A single methionine sits among the many charged side chains of this mostly helical site, on a TetR family transcriptional regulator from Microbacteriaceae. The binder is a nanobody, numbered sequentially along its chain rather than by an antibody scheme.

Target sequence: METEPRASTATAHVLDALVHVIARDGLEAASIDGLAAELDVTVAELTTHFPSKDELLQAAMDHIIAGFRRRFEAMEAATPSVRDRFEQMCMALACVTDDGREAAIVWLWFAAKSTSNDAFAKNYQGAWKRLEERLEKVVAEIYPELHAGSESALLLATLDGIALARASEPPRMPPNRAAYLVENVLRRLDDRSLGAERYND

Starting nanobody: EVQLVESGGGLVQAGGSLGLSCSASGLTFRKSSLGWYRQAPGKQREFVARIYRSGFKLYADTVKGRFTISRDNAKNTVYLQMNSLKPEDTAVYYCSSLDSYGNEYWGQGTLVTVSS

Every structure and effect described here is computed, and none is measured. Each variant is compared with the parent sequence, meaning the best design so far, and all changes are in the nanobody.

## Variant 1: position 52

Tyr52 in CDR2 rests against the target's Met91, Ala179 and Glu183. What does p.Tyr52Ala do?

The variant is predicted to bind better and becomes the parent sequence. Ala52 only grazes target Glu87, Met91 and Glu183, but the binder's Tyr37 and Arg50 now hydrogen-bond to target Asn176, and Arg50 forms a salt bridge with Glu183. The bulky ring probably stood in the way of polar contacts worth more than its own packing.

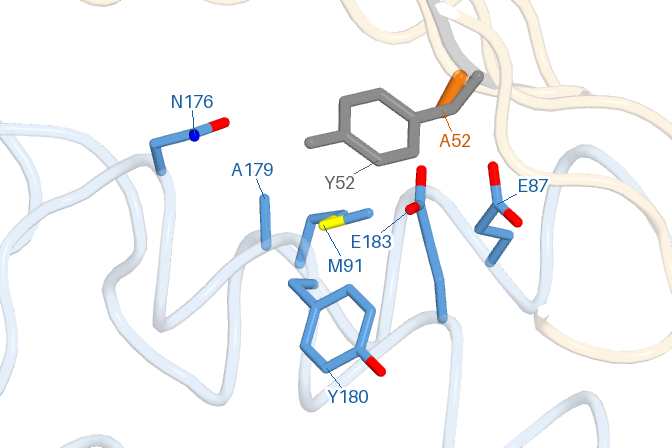
The p.Tyr52Ala change, with the old side chain in gray, the new one in orange, and target residues including Met91, Asn176 and Glu183 in blue. Each close-up shows one of several predicted models, with close polar atoms joined by dashes; a bond that most other predictions lack is treated as absent in the text.

## Variant 2: positions 31, 98 and 101

Lys31 in CDR1 has no lasting target contact, while in CDR3 Leu98 lies against target Tyr180 and Tyr101 brushes target Arg187. How does p.Lys31Leu/p.Leu98Ile/p.Tyr101Asp fare?

Predicted binding is better, and all three changes carry forward. Leu31 still has no steady partner, Ile98 keeps the Tyr180 contact, and Asp101 sits near the like charge of target Asp191. These contacts do not explain the gain, and no single change can be credited.

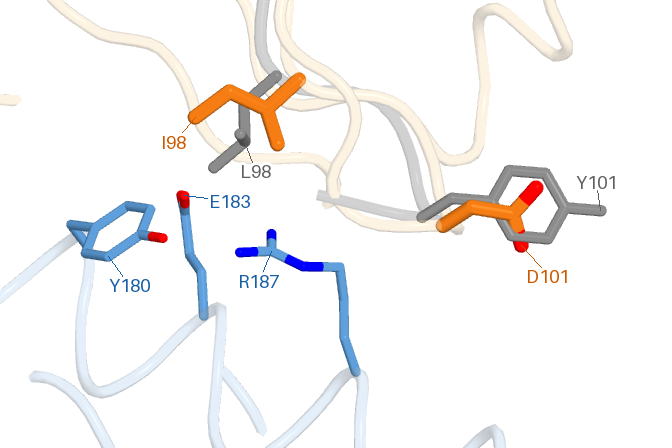
The p.Leu98Ile/p.Tyr101Asp changes beside target Tyr180, Glu183 and Arg187.

## Variant 3: position 56

Phe56 in CDR2 covers the target's Met91, Val96 and Thr97. What follows from enlarging its ring with p.Phe56Trp?

This design is predicted to bind far worse. Trp56 keeps Met91 and Val96 and reaches target Gln88 and Ala179, but leaves Thr97. The larger indole probably has to sit differently on a patch that phenylalanine already fits.

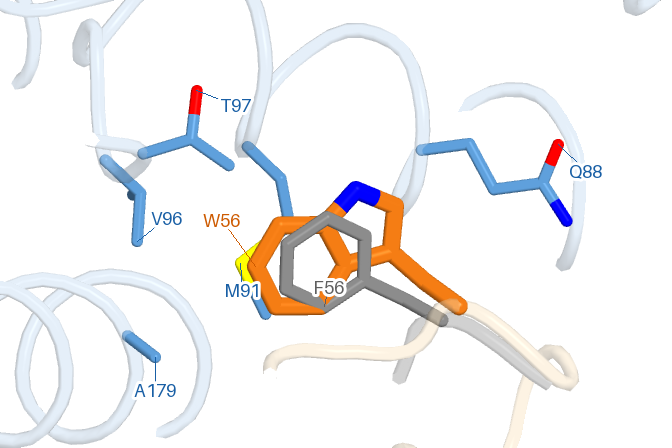
The p.Phe56Trp change among target Gln88, Met91, Val96, Thr97 and Ala179.

## Variant 4: position 53

Arg53 in CDR2 forms a salt bridge with target Asp190 and lies against target Arg83, another positive residue. What happens when p.Arg53Asp reverses its charge?

Binding is predicted to be far worse, and the nanobody can no longer be placed reliably. Aspartate might attract Arg83, but losing the long side chain and its bridge to Asp190 plausibly costs much more.

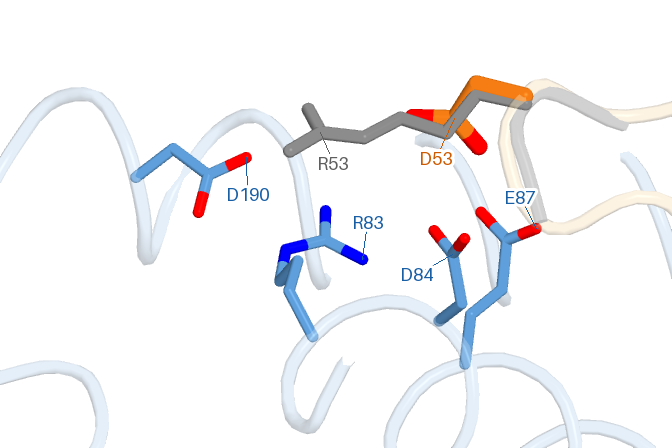
The p.Arg53Asp variant laid onto the parent's pose, near target Arg83 and Asp190.

## Variant 5: positions 52, 57 and 100

In CDR2, Ala52 grazes target Glu87, Met91 and Glu183, and Lys57 has no steady partner. Ser100 in CDR3 skims target Arg187 and Asp191. What comes of p.Ala52Tyr/p.Lys57Thr/p.Ser100Gly?

The combination is predicted to bind far worse. Tyr52 regains its original packing, Thr57 finds no partner, and Gly100 skims only Arg187. The binder's Arg50 loses its bonds to target Asn176 and Glu183, and its Phe56 leaves target Thr97. Crowding by tyrosine is a reasonable suspect, though this variant cannot separate the changes.

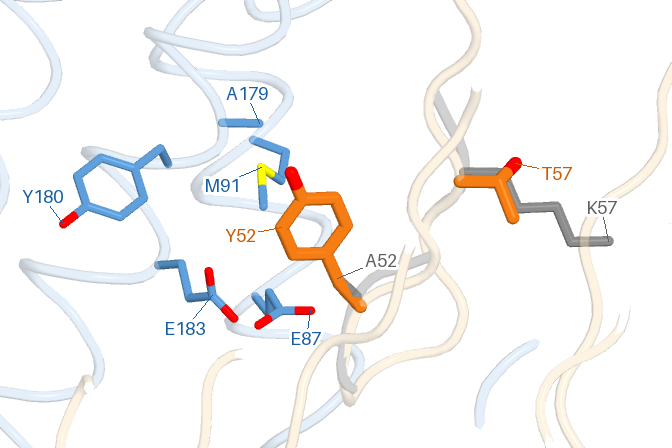
The p.Ala52Tyr/p.Lys57Thr changes with target Met91, Ala179 and Glu183.

## Variant 6: position 54

Ser54 in CDR2 nestles against target Asp84 and Glu87, hydrogen-bonding to Glu87 and making backbone hydrogen bonds with Glu87 and target Gln88. How does this acidic patch receive p.Ser54Arg?

Far worse binding is predicted, with no dependable model of the complex. Although the charges are complementary, arginine probably cannot fit where serine holds the loop so close to the helix.

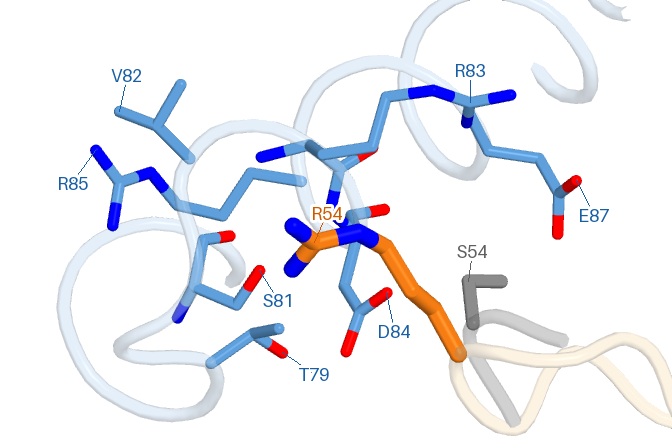
The p.Ser54Arg variant overlaid on the parent's pose, by target Arg83, Asp84 and Glu87.

## Variant 7: position 100

Ser100 in CDR3 makes only glancing contact with target Arg187 and Asp191. Does the extra methyl group of p.Ser100Thr matter?

The variant is predicted to bind worse. Thr100 touches the same residues just as lightly, so the contacts leave the loss unexplained.

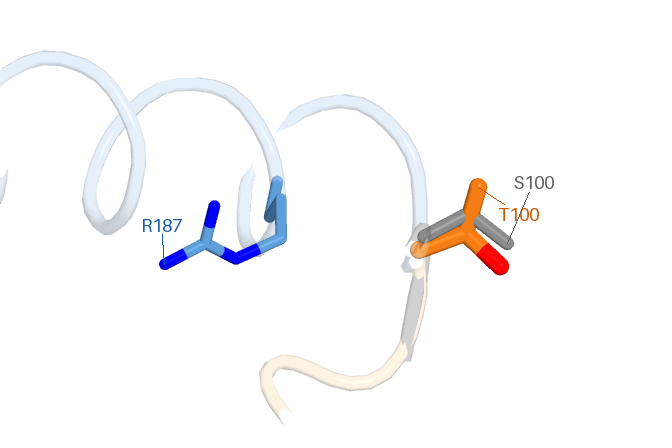
The p.Ser100Thr change next to target Arg187.

## Variant 8: positions 53, 99 and 101

The binder's Arg53 meets target Arg83 and Asp190. In CDR3, Asp99 brushes target Arg187 and Asp101 lies near target Asp191. What is the effect of removing these binder charges with p.Arg53Phe/p.Asp99Gly/p.Asp101Asn?

The resulting nanobody is predicted to bind far worse, and its placement is uncertain. Loss of the Asp190 salt bridge would agree with variant 4, but the CDR3 changes may contribute.

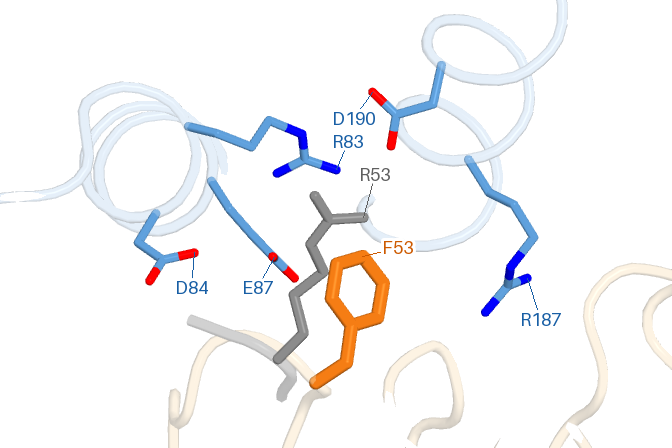
The p.Arg53Phe change with target Arg83, Arg187 and Asp190.

## Variant 9: position 58

Leu58 in CDR2 presses against target Val96, Pro175 and Asn176. What does shortening it with p.Leu58Val bring?

With valine the design is predicted to bind better, and it becomes the parent sequence. Val58 packs against Pro175 alone, and the binder's Asp101 is no longer close to target Asp191. A compact nonpolar side chain may let the nanobody settle more comfortably, even though it touches less.

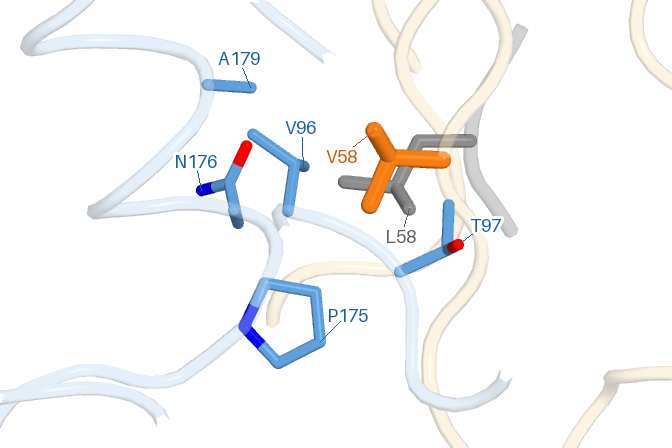
The p.Leu58Val change beside target Val96, Pro175 and Asn176.

## Variant 10: position 52

The binder's Ala52 is just within reach of target Glu87, Met91 and Glu183. How does a longer, polar side chain, p.Ala52Gln, compare?

It is predicted to bind worse. Gln52 packs against Glu87 and Met91 but gains no hydrogen bond to the target. Its amide may be crowded, or shielded from water without a compensating partner.

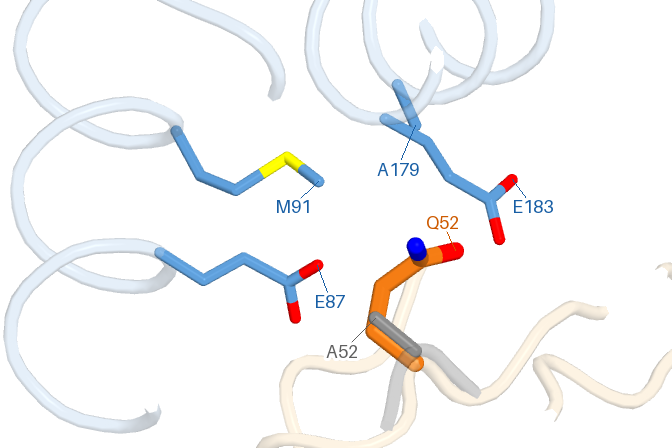
The p.Ala52Gln change among target Glu87, Met91, Ala179 and Glu183.

## Variant 11: position 58

Val58 in CDR2 leans on target Pro175. What happens when p.Val58His puts a ring there?

The prediction is for far worse binding, and no trustworthy arrangement of the complex emerges. Histidine is both larger and more polar than valine, and either property could be unwelcome beside the nonpolar proline ring.

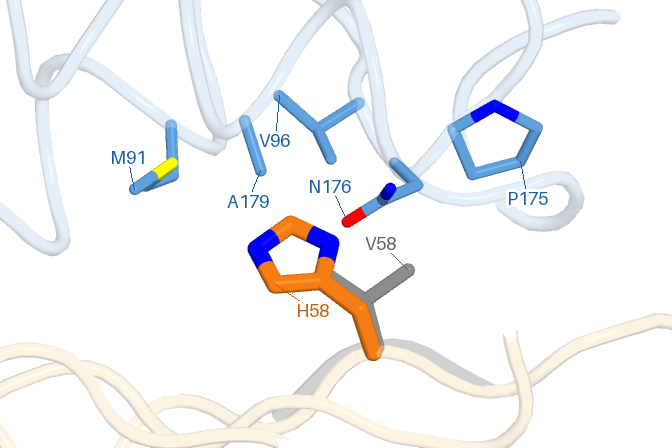
The p.Val58His variant superimposed on the parent's pose, near target Val96, Pro175 and Asn176.

## Variant 12: position 52

The binder's Ala52 lightly touches target Glu87, Met91 and Glu183. What does p.Ala52Tyr do by itself in the current parent sequence?

This variant is predicted to bind far worse. Tyr52 again lies against target Met91, Ala179 and Glu183, and the binder's Ser100 gains a backbone hydrogen bond with target Arg187. However, the binder's Arg50 loses its bonds to target Asn176 and Glu183. With the change isolated, the inference that tyrosine displaces Arg50 is stronger.

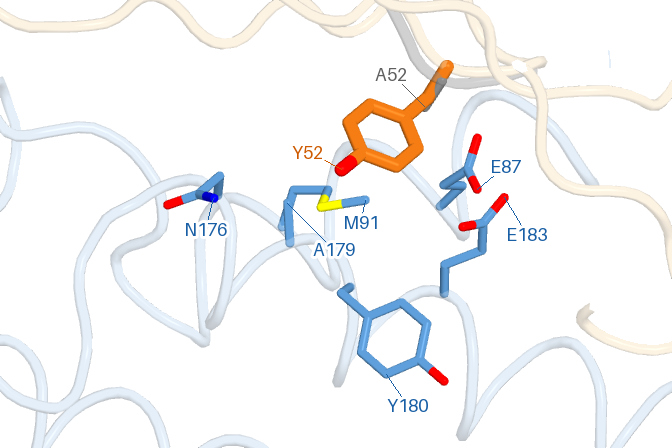
The p.Ala52Tyr change with target Met91, Asn176, Ala179 and Glu183.

## Variant 13: positions 58, 101 and 102

Val58 in CDR2 contacts target Pro175, while Asp101 and Gly102 in CDR3 graze target Arg187. How does p.Val58Met/p.Asp101Gln/p.Gly102Trp turn out?

Predicted binding is far worse, and the model settles on no clear pose. Methionine may be too long for position 58, or tryptophan may distort CDR3 where glycine allowed flexibility. The effects cannot be separated.

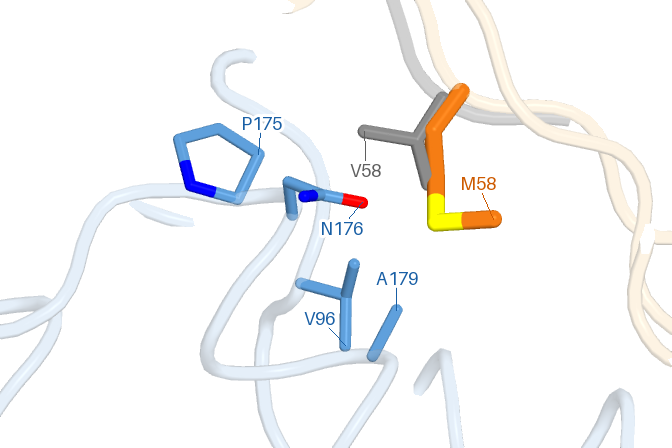
The p.Val58Met change near target Val96, Pro175 and Asn176.

## Variant 14: position 58

The binder's Val58 offers target Pro175 a hydrocarbon surface. What results from p.Val58Asn, which is similar in size but polar?

The design is predicted to bind far worse and cannot be positioned with confidence. Small size alone seems insufficient: valine's nonpolar character, or its branching next to the backbone, probably matters too.

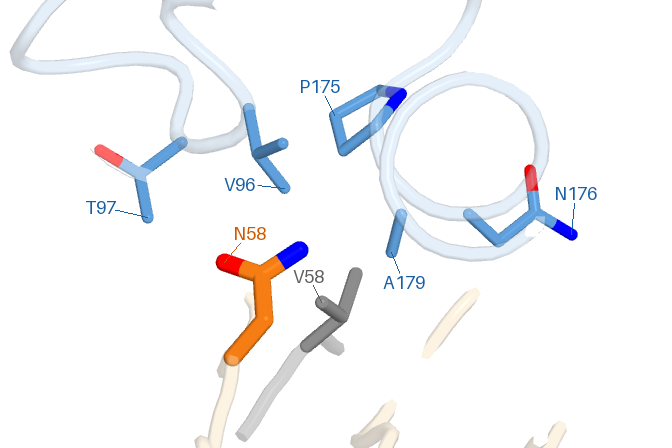
The p.Val58Asn change beside target Val96, Thr97, Pro175 and Asn176.

## Variant 15: position 33

Ser33 in CDR1 hydrogen-bonds to target Glu183. How does a different donor, introduced by p.Ser33His, perform?

Histidine gives far worse predicted binding. His33 keeps the hydrogen bond and adds packing against Glu183, so the contacts do not account for the drop. One possibility is strain around a glutamate that also pairs with the binder's Arg50.

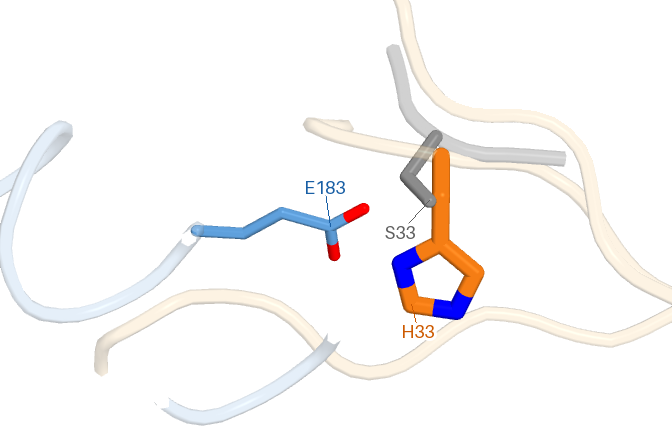
The p.Ser33His change next to target Glu183.

## Variant 16: position 57

Lys57 in CDR2 now skims target Thr97. What is the consequence of p.Lys57Tyr?

The variant is predicted to bind far worse. Tyr57 also just skims Thr97, but the binder's Arg53 loses its packing against target Arg83 and its salt bridge to target Asp190. Binder Arg50 and Ser100 gain packing against target Tyr180 and Arg187, respectively. The change may shift the loop or tilt the nanobody, giving up a valuable ion pair.

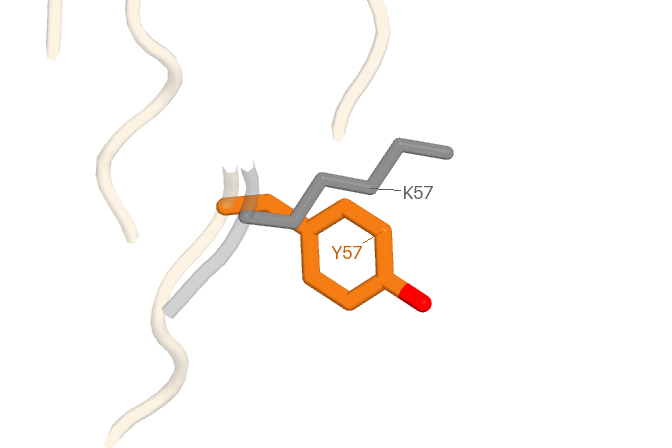
The p.Lys57Tyr change, with no target residue near enough to be drawn.

## Variant 17: positions 53, 100 and 101

The binder's Arg53 lies along target Arg83 and pairs with target Asp190, while Ser100 and Asp101 in CDR3 brush target Arg187. What does p.Arg53Ile/p.Ser100His/p.Asp101Tyr yield?

It is predicted to bind far worse. Ile53 merely grazes target Asp84 and Glu87. His100 and Tyr101 touch Arg187 lightly, and His100 also skims target Asp191. The missing salt bridge is again a likely contributor, though it is not isolated here.

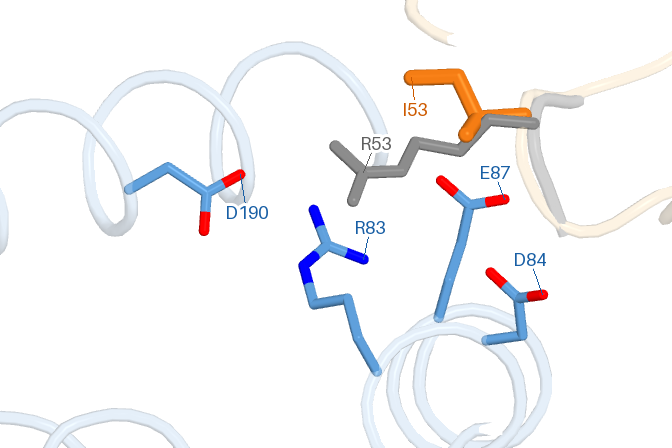
The p.Arg53Ile change among target Arg83, Asp84, Glu87 and Asp190.

## What the predictions favor

The best design is variant 9, which carries p.Lys31Leu/p.Tyr52Ala/p.Leu58Val/p.Leu98Ile/p.Tyr101Asp and is predicted to bind far better than the starting nanobody, with a confidently modelled interface.

Its sequence: EVQLVESGGGLVQAGGSLGLSCSASGLTFRLSSLGWYRQAPGKQREFVARIARSGFKVYADTVKGRFTISRDNAKNTVYLQMNSLKPEDTAVYYCSSIDSDGNEYWGQGTLVTVSS

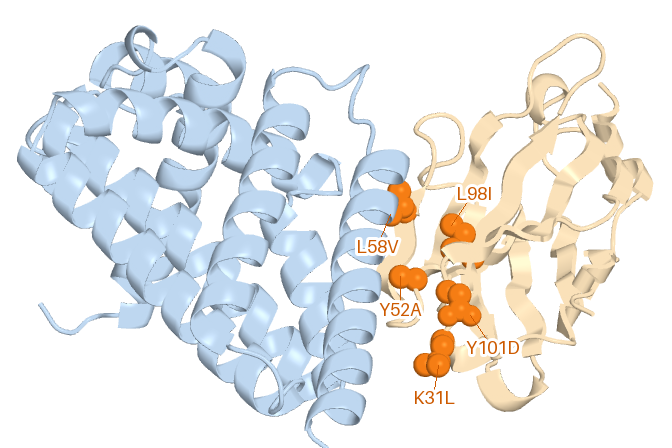
The whole complex, with the target in pale blue, the binder in pale orange, and side chains that differ from the start as orange spheres.

The predictions favor an interface carried mainly by CDR2. On the binder, that means arginine at 53 to reach target Asp190, a small hydrogen-bonding serine at 54 against target Glu87 and Gln88, and phenylalanine at 56 over target Met91, Val96 and Thr97. Compact, nonpolar valine suits position 58 beside target Pro175.

Alanine at 52 appears to leave room for the binder's Arg50 to engage target Asn176 and Glu183. Around this network, binder Ser33 bonds to Glu183, framework Tyr37 and Phe47 meet Asn176, and Ile98 in CDR3 rests on target Tyr180.

The predictions argue against added bulk at binder positions 33, 52, 54 and 56, polar side chains at 58, and giving up Arg53. Even lightly touching positions are not free, as tyrosine at 57 and threonine at 100 show. On this target, preserving the modelled salt bridges and hydrogen bonds appears to count for more than adding contact with larger side chains.